Interviewer: The target is a PRC-barrel domain-containing protein from Caulobacterales.

Target sequence: MTDDDIPILSAPPPEHWDESFAQGLVGKIMLVNLTFLDAEGELEGREAFYGVVITADAEEGILLDLLGPQDGDTTTLPPQTSNIVAAAPGLYPLTDGETVENPDFLSSWTIAGPEEPANDPE

Starting nanobody, numbered sequentially: QVQLQESGGGLVQAGGSLRLSCAASGRTSRTDVMGWFRQAPGKEREFVTAIYLVVGYANYADSVKGRFTISRDNAKNTAYLQMNSLKPEDTAVYYCAGGPLSSGYDPDDYDYWGQGTQVTVSS

Predicted structure:
Amino acid sequence: MTDDDIPILSAPPPEHWDESFAQGLVGKIMLVNLTFLDAEGELEGREAFYGVVITADAEEGILLDLLGPQDGDTTTLPPQTSNIVAAAPGLYPLTDGETVENPDFLSSWTIAGPEEPANDPE
Amino acid sequence: QVQLQESGGGLVQAGGSLRLSCAASGRTSRTDVMGWFRQAPGKEREFVTAIYLVVGYANYADSVKGRFTISRDNAKNTAYLQMNSLKPEDTAVYYCAGGPLSSGYDPDDYDYWGQGTQVTVSS
């Protein structure tokens, strides 16, 4: 069995909701970065999208009205604020060389790949 | 509340192909990831594949990479699983699952489940 030496990417961040911070997100532009890892914890892919925060709710999550390549779509982020930070001014990359200018916030998510069992799975 | 309905299972000879569908209805805005799991008799439910609906990114269990392909049609709220080069070891009940963006390979990450469709691969 080869243990994956990159444990942080198979564990979701602790759930954490800061209500005051969350309400400050509403009406703002959020860039969302997804990092996908394979079963060995190595980078497999990256995706990004951005949108306007419509609602931020501790039970329902953070609803985005998407812009750019996904204009017209919506998505809901899980209800946590611990992985959201204010964005410095600038151009931020999207997939395929496109950029978004001056988003207000960044949110980062790491998706662990399927873990292969060390022994025959029972 | 989201309801998921699988279709397309059946009996096929080894080396053959099947295409499963999973149609979502109800409050589909609560589903950002759609996945497929399978359970063979006497075994635990295991991850097969998932697709992240907004971005179209897909991942696969190693045992199916290169043989199975997941896709989606967001206008129809439907995910598809194309299964090629089927082996007797692929025999199982296949379950469609839906969950939030944080859903991964663990069945406990998924909030909504279909009733399952049987796939049987004869040698």

Every structure and binding effect here is computed, not measured.

Would mutating the binder's arginine 30 to isoleucine, aspartate 32 to asparagine and valine 33 to leucine raise or lower binding?

Designer: Raise it greatly, the predictions say, so this mutant becomes the baseline. The pose shifts, and the binder's salt bridges from Arg30 to target Glu60 and Lys65 to target Glu44 disappear. Asn32 keeps the hydrogen bond to target Thr75, and both it and binder Ser29 now bond to target Thr76's backbone. Leu33 makes no lasting contact. Closer pairing of CDR1 with that strand may help, but no mutation can be credited alone.

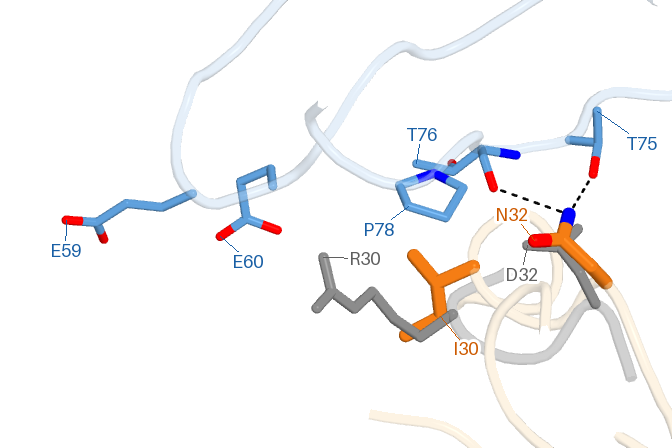
Arginine 30 to isoleucine and aspartate 32 to asparagine, with old side chains gray, new ones orange, and target residues, including Glu60, Thr75 and Thr76, blue. Throughout, dashed lines are the polar contacts of just the one model drawn; the description keeps to bonds found in a majority of the models.

Interviewer: What do serine 29 to glycine, leucine 101 to methionine and serine 102 to lysine do to binding strength?

Designer: They are predicted to weaken it. Gly29 trades serine's hydrogen bonds with target Thr76 for one to Thr74. In CDR3, Met101 reaches more of the target's hydrophobic surface, adding Leu34 and Leu77, while Lys102 holds nothing. The broader contact doesn't rescue the combination.

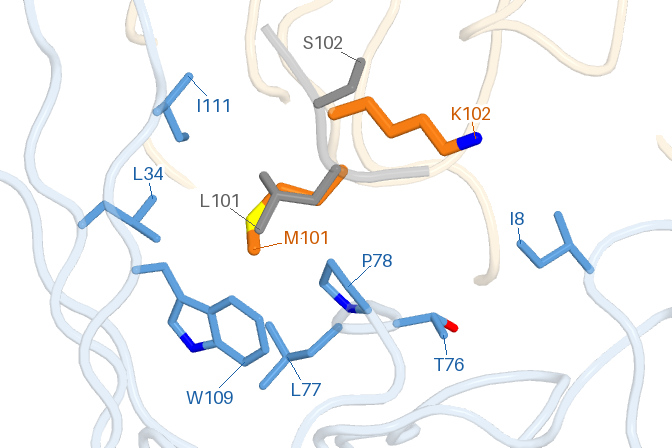
Leucine 101 to methionine and serine 102 to lysine, near target Leu34, Pro78 and Trp109.

Interviewer: Imagine the baseline with tyrosine 57 to isoleucine, leucine 101 to methionine and glycine 104 to aspartate. How does affinity compare?

Designer: Predicted affinity is far lower, and no reliable pose emerges. In the baseline, CDR2's Tyr57 lies against target Phe36 and Glu47 and hydrogen-bonds to Glu44. Met101 allowed a pose before, so suspicion falls on the lost ring or the new charge.

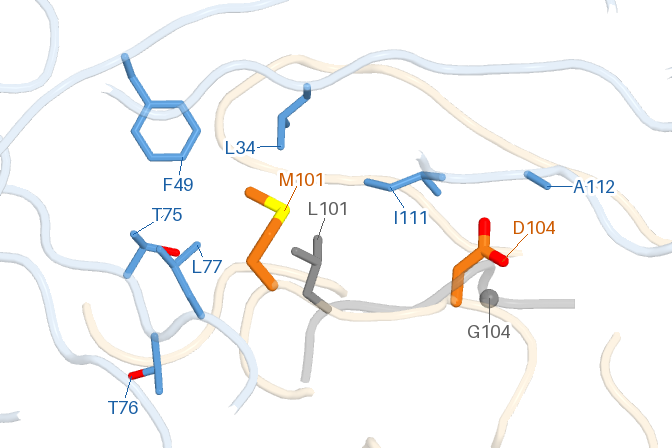
Leucine 101 to methionine and glycine 104 to aspartate, near target Leu34, Leu77 and Ile111.

Interviewer: Does threonine 31 to leucine leave the target bound more firmly?

Designer: Yes, more firmly in the model, and this becomes the baseline. Thr31 had no persistent contact, whereas Leu31 hydrogen-bonds through its backbone to target Thr75, although binder Asn32 loses its bond to target Thr76. Leucine may act by shaping CDR1, since its side chain shows no packing against the target.

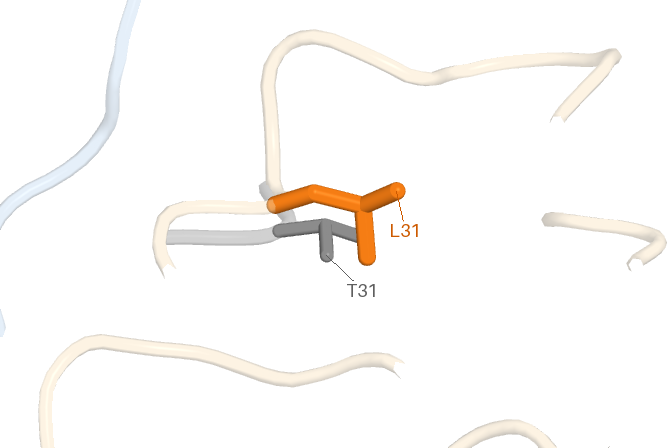
Threonine 31 to leucine, with no target residue near enough to draw.

Interviewer: With arginine 27 to tyrosine, leucine 31 to isoleucine and leucine 101 to histidine, is binding tightened or loosened?

Designer: Greatly loosened, by prediction. The baseline's salt bridge from Arg27 to target Glu60 goes, as does Leu31's backbone bond. His101 loses leucine's contacts with target Leu34 and Trp109, perhaps being too polar for that patch. Any of these could contribute.

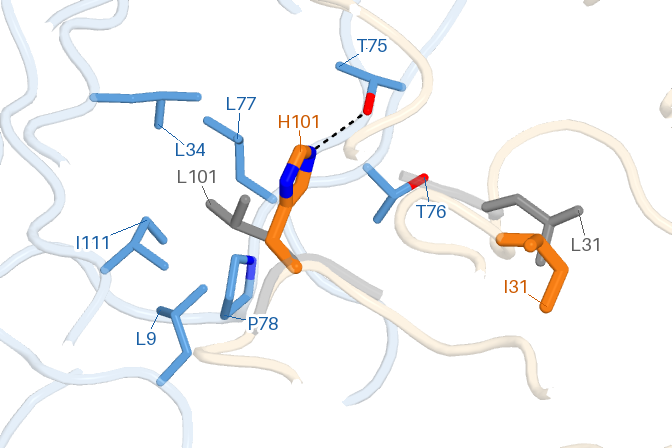
Leucine 101 to histidine and leucine 31 to isoleucine, near target Leu9, Leu34 and Thr75.

Interviewer: Would isoleucine 30 to leucine, leucine 31 to tryptophan and tyrosine 57 to valine raise or lower binding?

Designer: Lower it, in the prediction. Leu30 gains backbone bonds to target Thr74 and Thr75, but Trp31 only grazes Thr75. The binder's Arg27 salt bridge and Ser29 hydrogen bond vanish too. Val57 still meets target Phe36 and Glu47 but has no hydroxyl to offer Glu44.

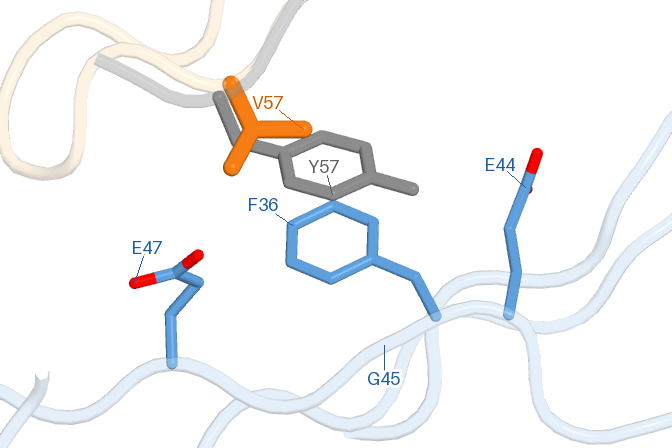
Tyrosine 57 to valine, beside target Phe36, Glu44 and Glu47.

Interviewer: What do you expect from serine 29 to histidine?

Designer: Probably no real change in predicted binding, so the baseline stays. His29 rests against target Leu63 and adds backbone pairing with Thr76, while binder Leu31 loses its bond to target Thr75. Gain and loss may cancel.

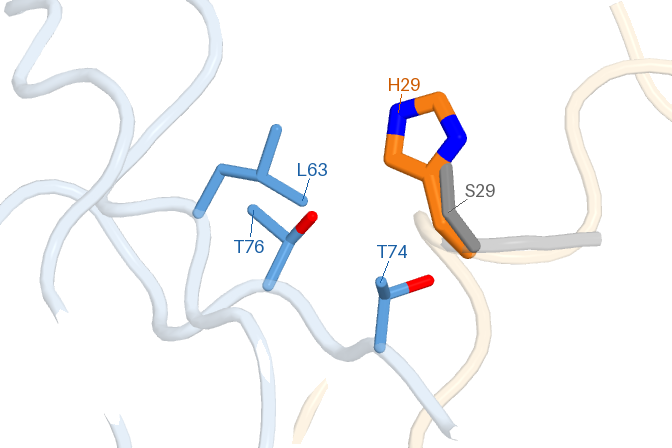
Serine 29 to histidine, near target Leu63, Thr74 and Thr76.

Interviewer: Picture asparagine 32 to aspartate, leucine 33 to valine and proline 107 to glutamate. How does affinity compare?

Designer: Computed affinity is much lower. Asp32 still bonds to target Thr75, but the pose shifts and binder Leu31 loses its backbone bond. Positions 33 and 107 make no lasting contact either way. Adding negative charge against an acidic target may hurt, as may altered loop shapes.

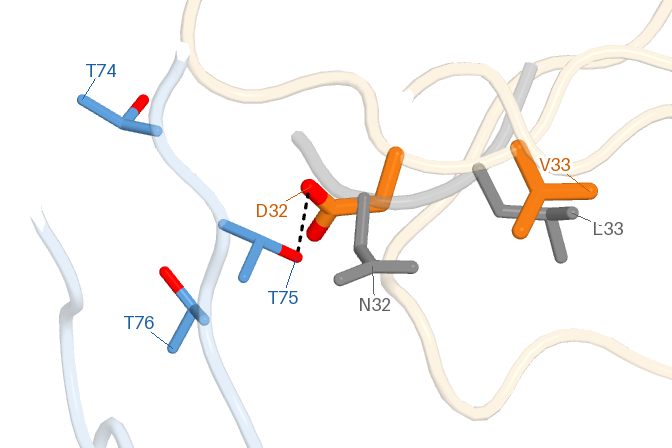
Asparagine 32 to aspartate and leucine 33 to valine, near target Thr74, Thr75 and Thr76.

Interviewer: Do serine 29 to alanine, serine 102 to lysine and tyrosine 105 to threonine give a firmer hold?

Designer: No, a less firm one is predicted. Ala29 loses the hydrogen bond to target Thr76, and Lys102 stays as peripheral as serine. Tyr105's ring spanned target Gly113 and Pro114, while the smaller threonine reaches only Pro114. The binder's Phe47 and Asn59 also settle against that proline, apparently without compensating.

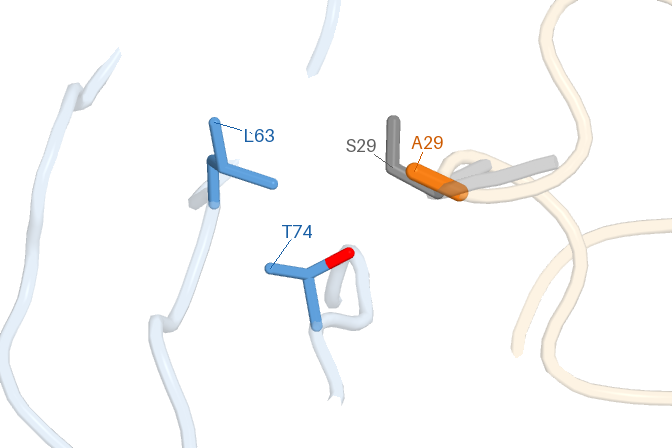
Serine 29 to alanine, near target Leu63 and Thr74.

Interviewer: With tyrosine 57 to tryptophan, is binding tightened or loosened?

Designer: Seemingly neither, in the model, so tyrosine stays. Trp57 gives up the hydrogen bond to target Glu44 but lies across Phe36, Glu44, Gly45 and Glu47. This suggests a broader aromatic face can stand in for that bond.

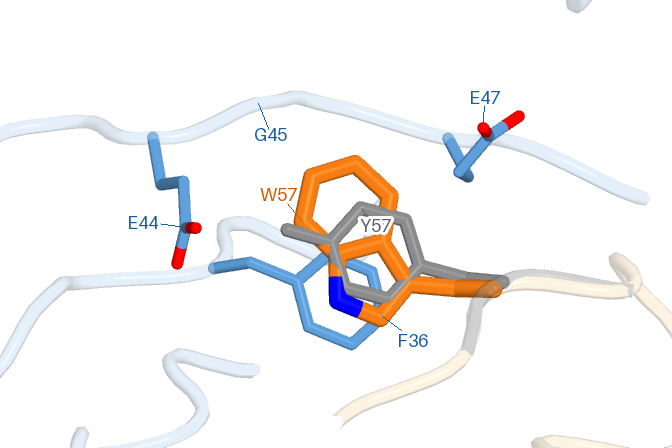
Tyrosine 57 to tryptophan, beside target Phe36, Glu44, Gly45 and Glu47.

Interviewer: Would leucine 101 to arginine raise or lower binding?

Designer: Lower it sharply, by prediction, leaving no dependable pose. Leu101 nestles among target Leu9, Leu34, Pro78 and Trp109. Burying a charge there is probably costly, even on an acidic target.

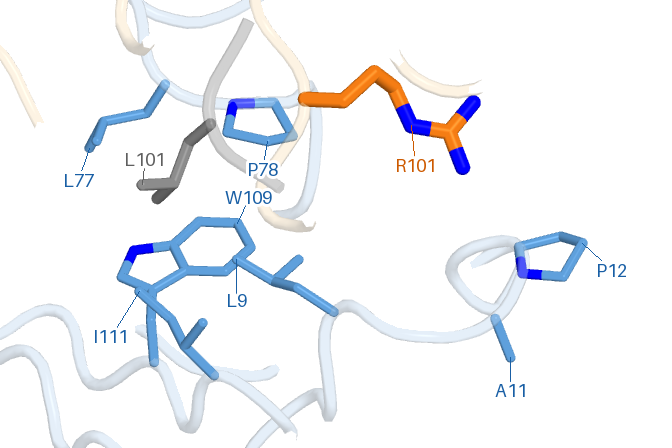
Leucine 101 to arginine, overlaid on the baseline pose near target Leu9, Pro78 and Trp109.

Interviewer: What do valine 54 to serine, asparagine 59 to methionine and serine 102 to arginine do to binding strength?

Designer: They are expected to weaken it greatly. CDR2's Val54 fits against target Phe49, Leu66, Gln70 and Thr75, whereas the small, polar serine keeps only Phe49. Met59 loses a faint contact with target Glu44, and Arg102 remains marginal. Lost packing at 54 is the likeliest cause, though it isn't isolated.

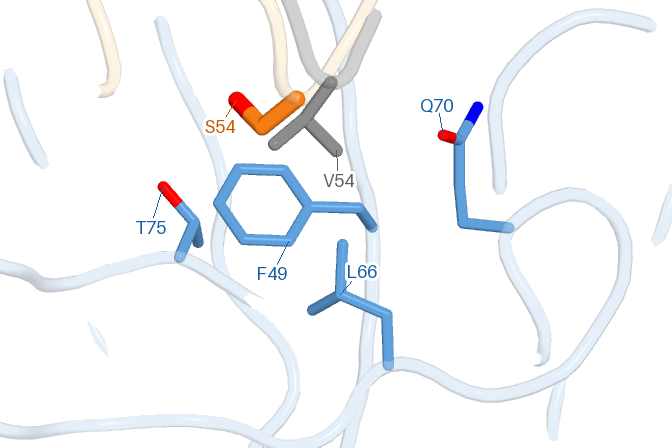
Valine 54 to serine, beside target Phe49, Leu66, Gln70 and Thr75.

Interviewer: Imagine changing only tyrosine 52 to asparagine. How does affinity compare?

Designer: It is predicted to be far lower, with no trustworthy placement of the binder. Tyr52, in CDR2, presses its ring against target Phe36 and Ile111. A short, polar amide presumably cannot cover that hydrophobic surface.

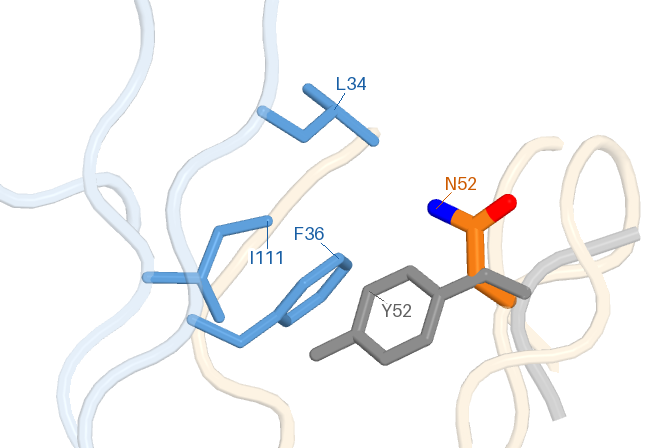
Tyrosine 52 to asparagine, near target Leu34, Phe36 and Ile111.

Interviewer: Do serine 29 to threonine, leucine 31 to tyrosine and tyrosine 105 to glutamate leave the target bound more firmly?

Designer: No, much less firmly, as modelled. Thr29 and Tyr31 lose the backbone bonds to target Thr76 and Thr75, and binder Arg27 loses its salt bridge. Glu105 gives up target Gly113 but bonds to Glu115's backbone. That gain, and binder Asn32's restored bond to target Thr76, seem insufficient.

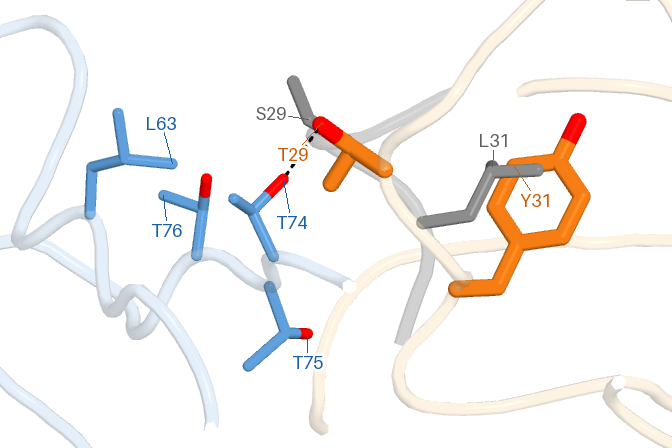
Serine 29 to threonine and leucine 31 to tyrosine, near target Thr74, Thr75 and Thr76.

Interviewer: With tyrosine 57 to isoleucine, serine 102 to valine and serine 103 to glutamate, is binding tightened or loosened?

Designer: Greatly loosened, the model suggests, and no convincing pose forms. The ring against target Phe36 goes, and both serines, which lightly brushed target Leu9 and Ile111, are replaced. Both Ile57 mutants also add an acid to CDR3, so those effects can't be separated.

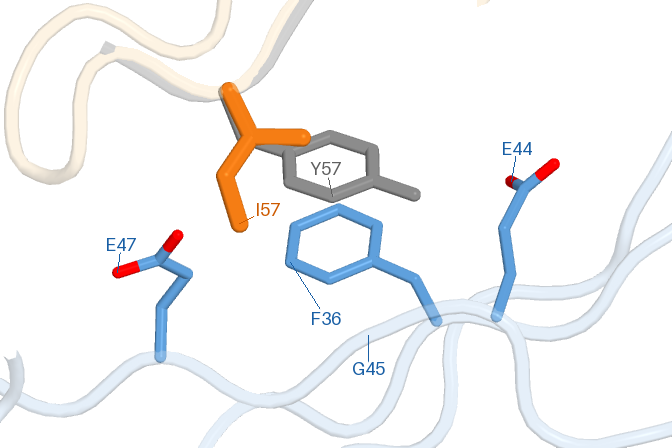
Tyrosine 57 to isoleucine, overlaid on the baseline pose beside target Phe36, Glu44 and Glu47.

Interviewer: Which design comes out best?

Designer: The one carrying arginine 30 to isoleucine, threonine 31 to leucine, aspartate 32 to asparagine and valine 33 to leucine. It is predicted to bind far better than the start, with a confidently modelled interface.

Its sequence: QVQLQESGGGLVQAGGSLRLSCAASGRTSILNLMGWFRQAPGKEREFVTAIYLVVGYANYADSVKGRFTISRDNAKNTAYLQMNSLKPEDTAVYYCAGGPLSSGYDPDDYDYWGQGTQVTVSS

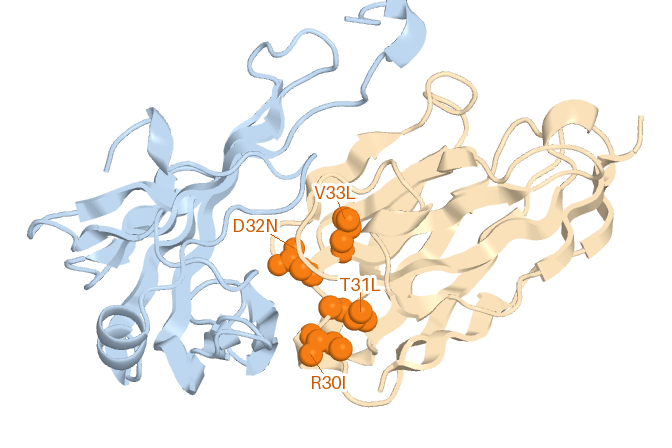
The final complex, target pale blue and binder pale orange, with side chains that differ from the start as orange spheres.

Interviewer: What does this target want from a binder?

Designer: The predictions favor hydrophobic packing alongside a hydrogen-bonded CDR1. The clearest needs are the binder's Tyr52 ring against target Phe36 and Ile111, and nonpolar Leu101 in the patch around target Trp109. Binder position 57 suits an aromatic, either tyrosine or tryptophan. Val54 and Val55 cover target Phe49, and Tyr105 covers target Pro114, though their individual worth is untested.

In CDR1, the predictions favor Leu31 and Asn32 bonding to target Thr75, serine or histidine at 29 bonding to target Thr76, and Arg27 pairing with target Glu60.

They argue against a small polar residue at binder position 52 or a charge at 101. More tentatively, since these changes came in combinations, avoid acids in CDR3, and aliphatic residues at 57.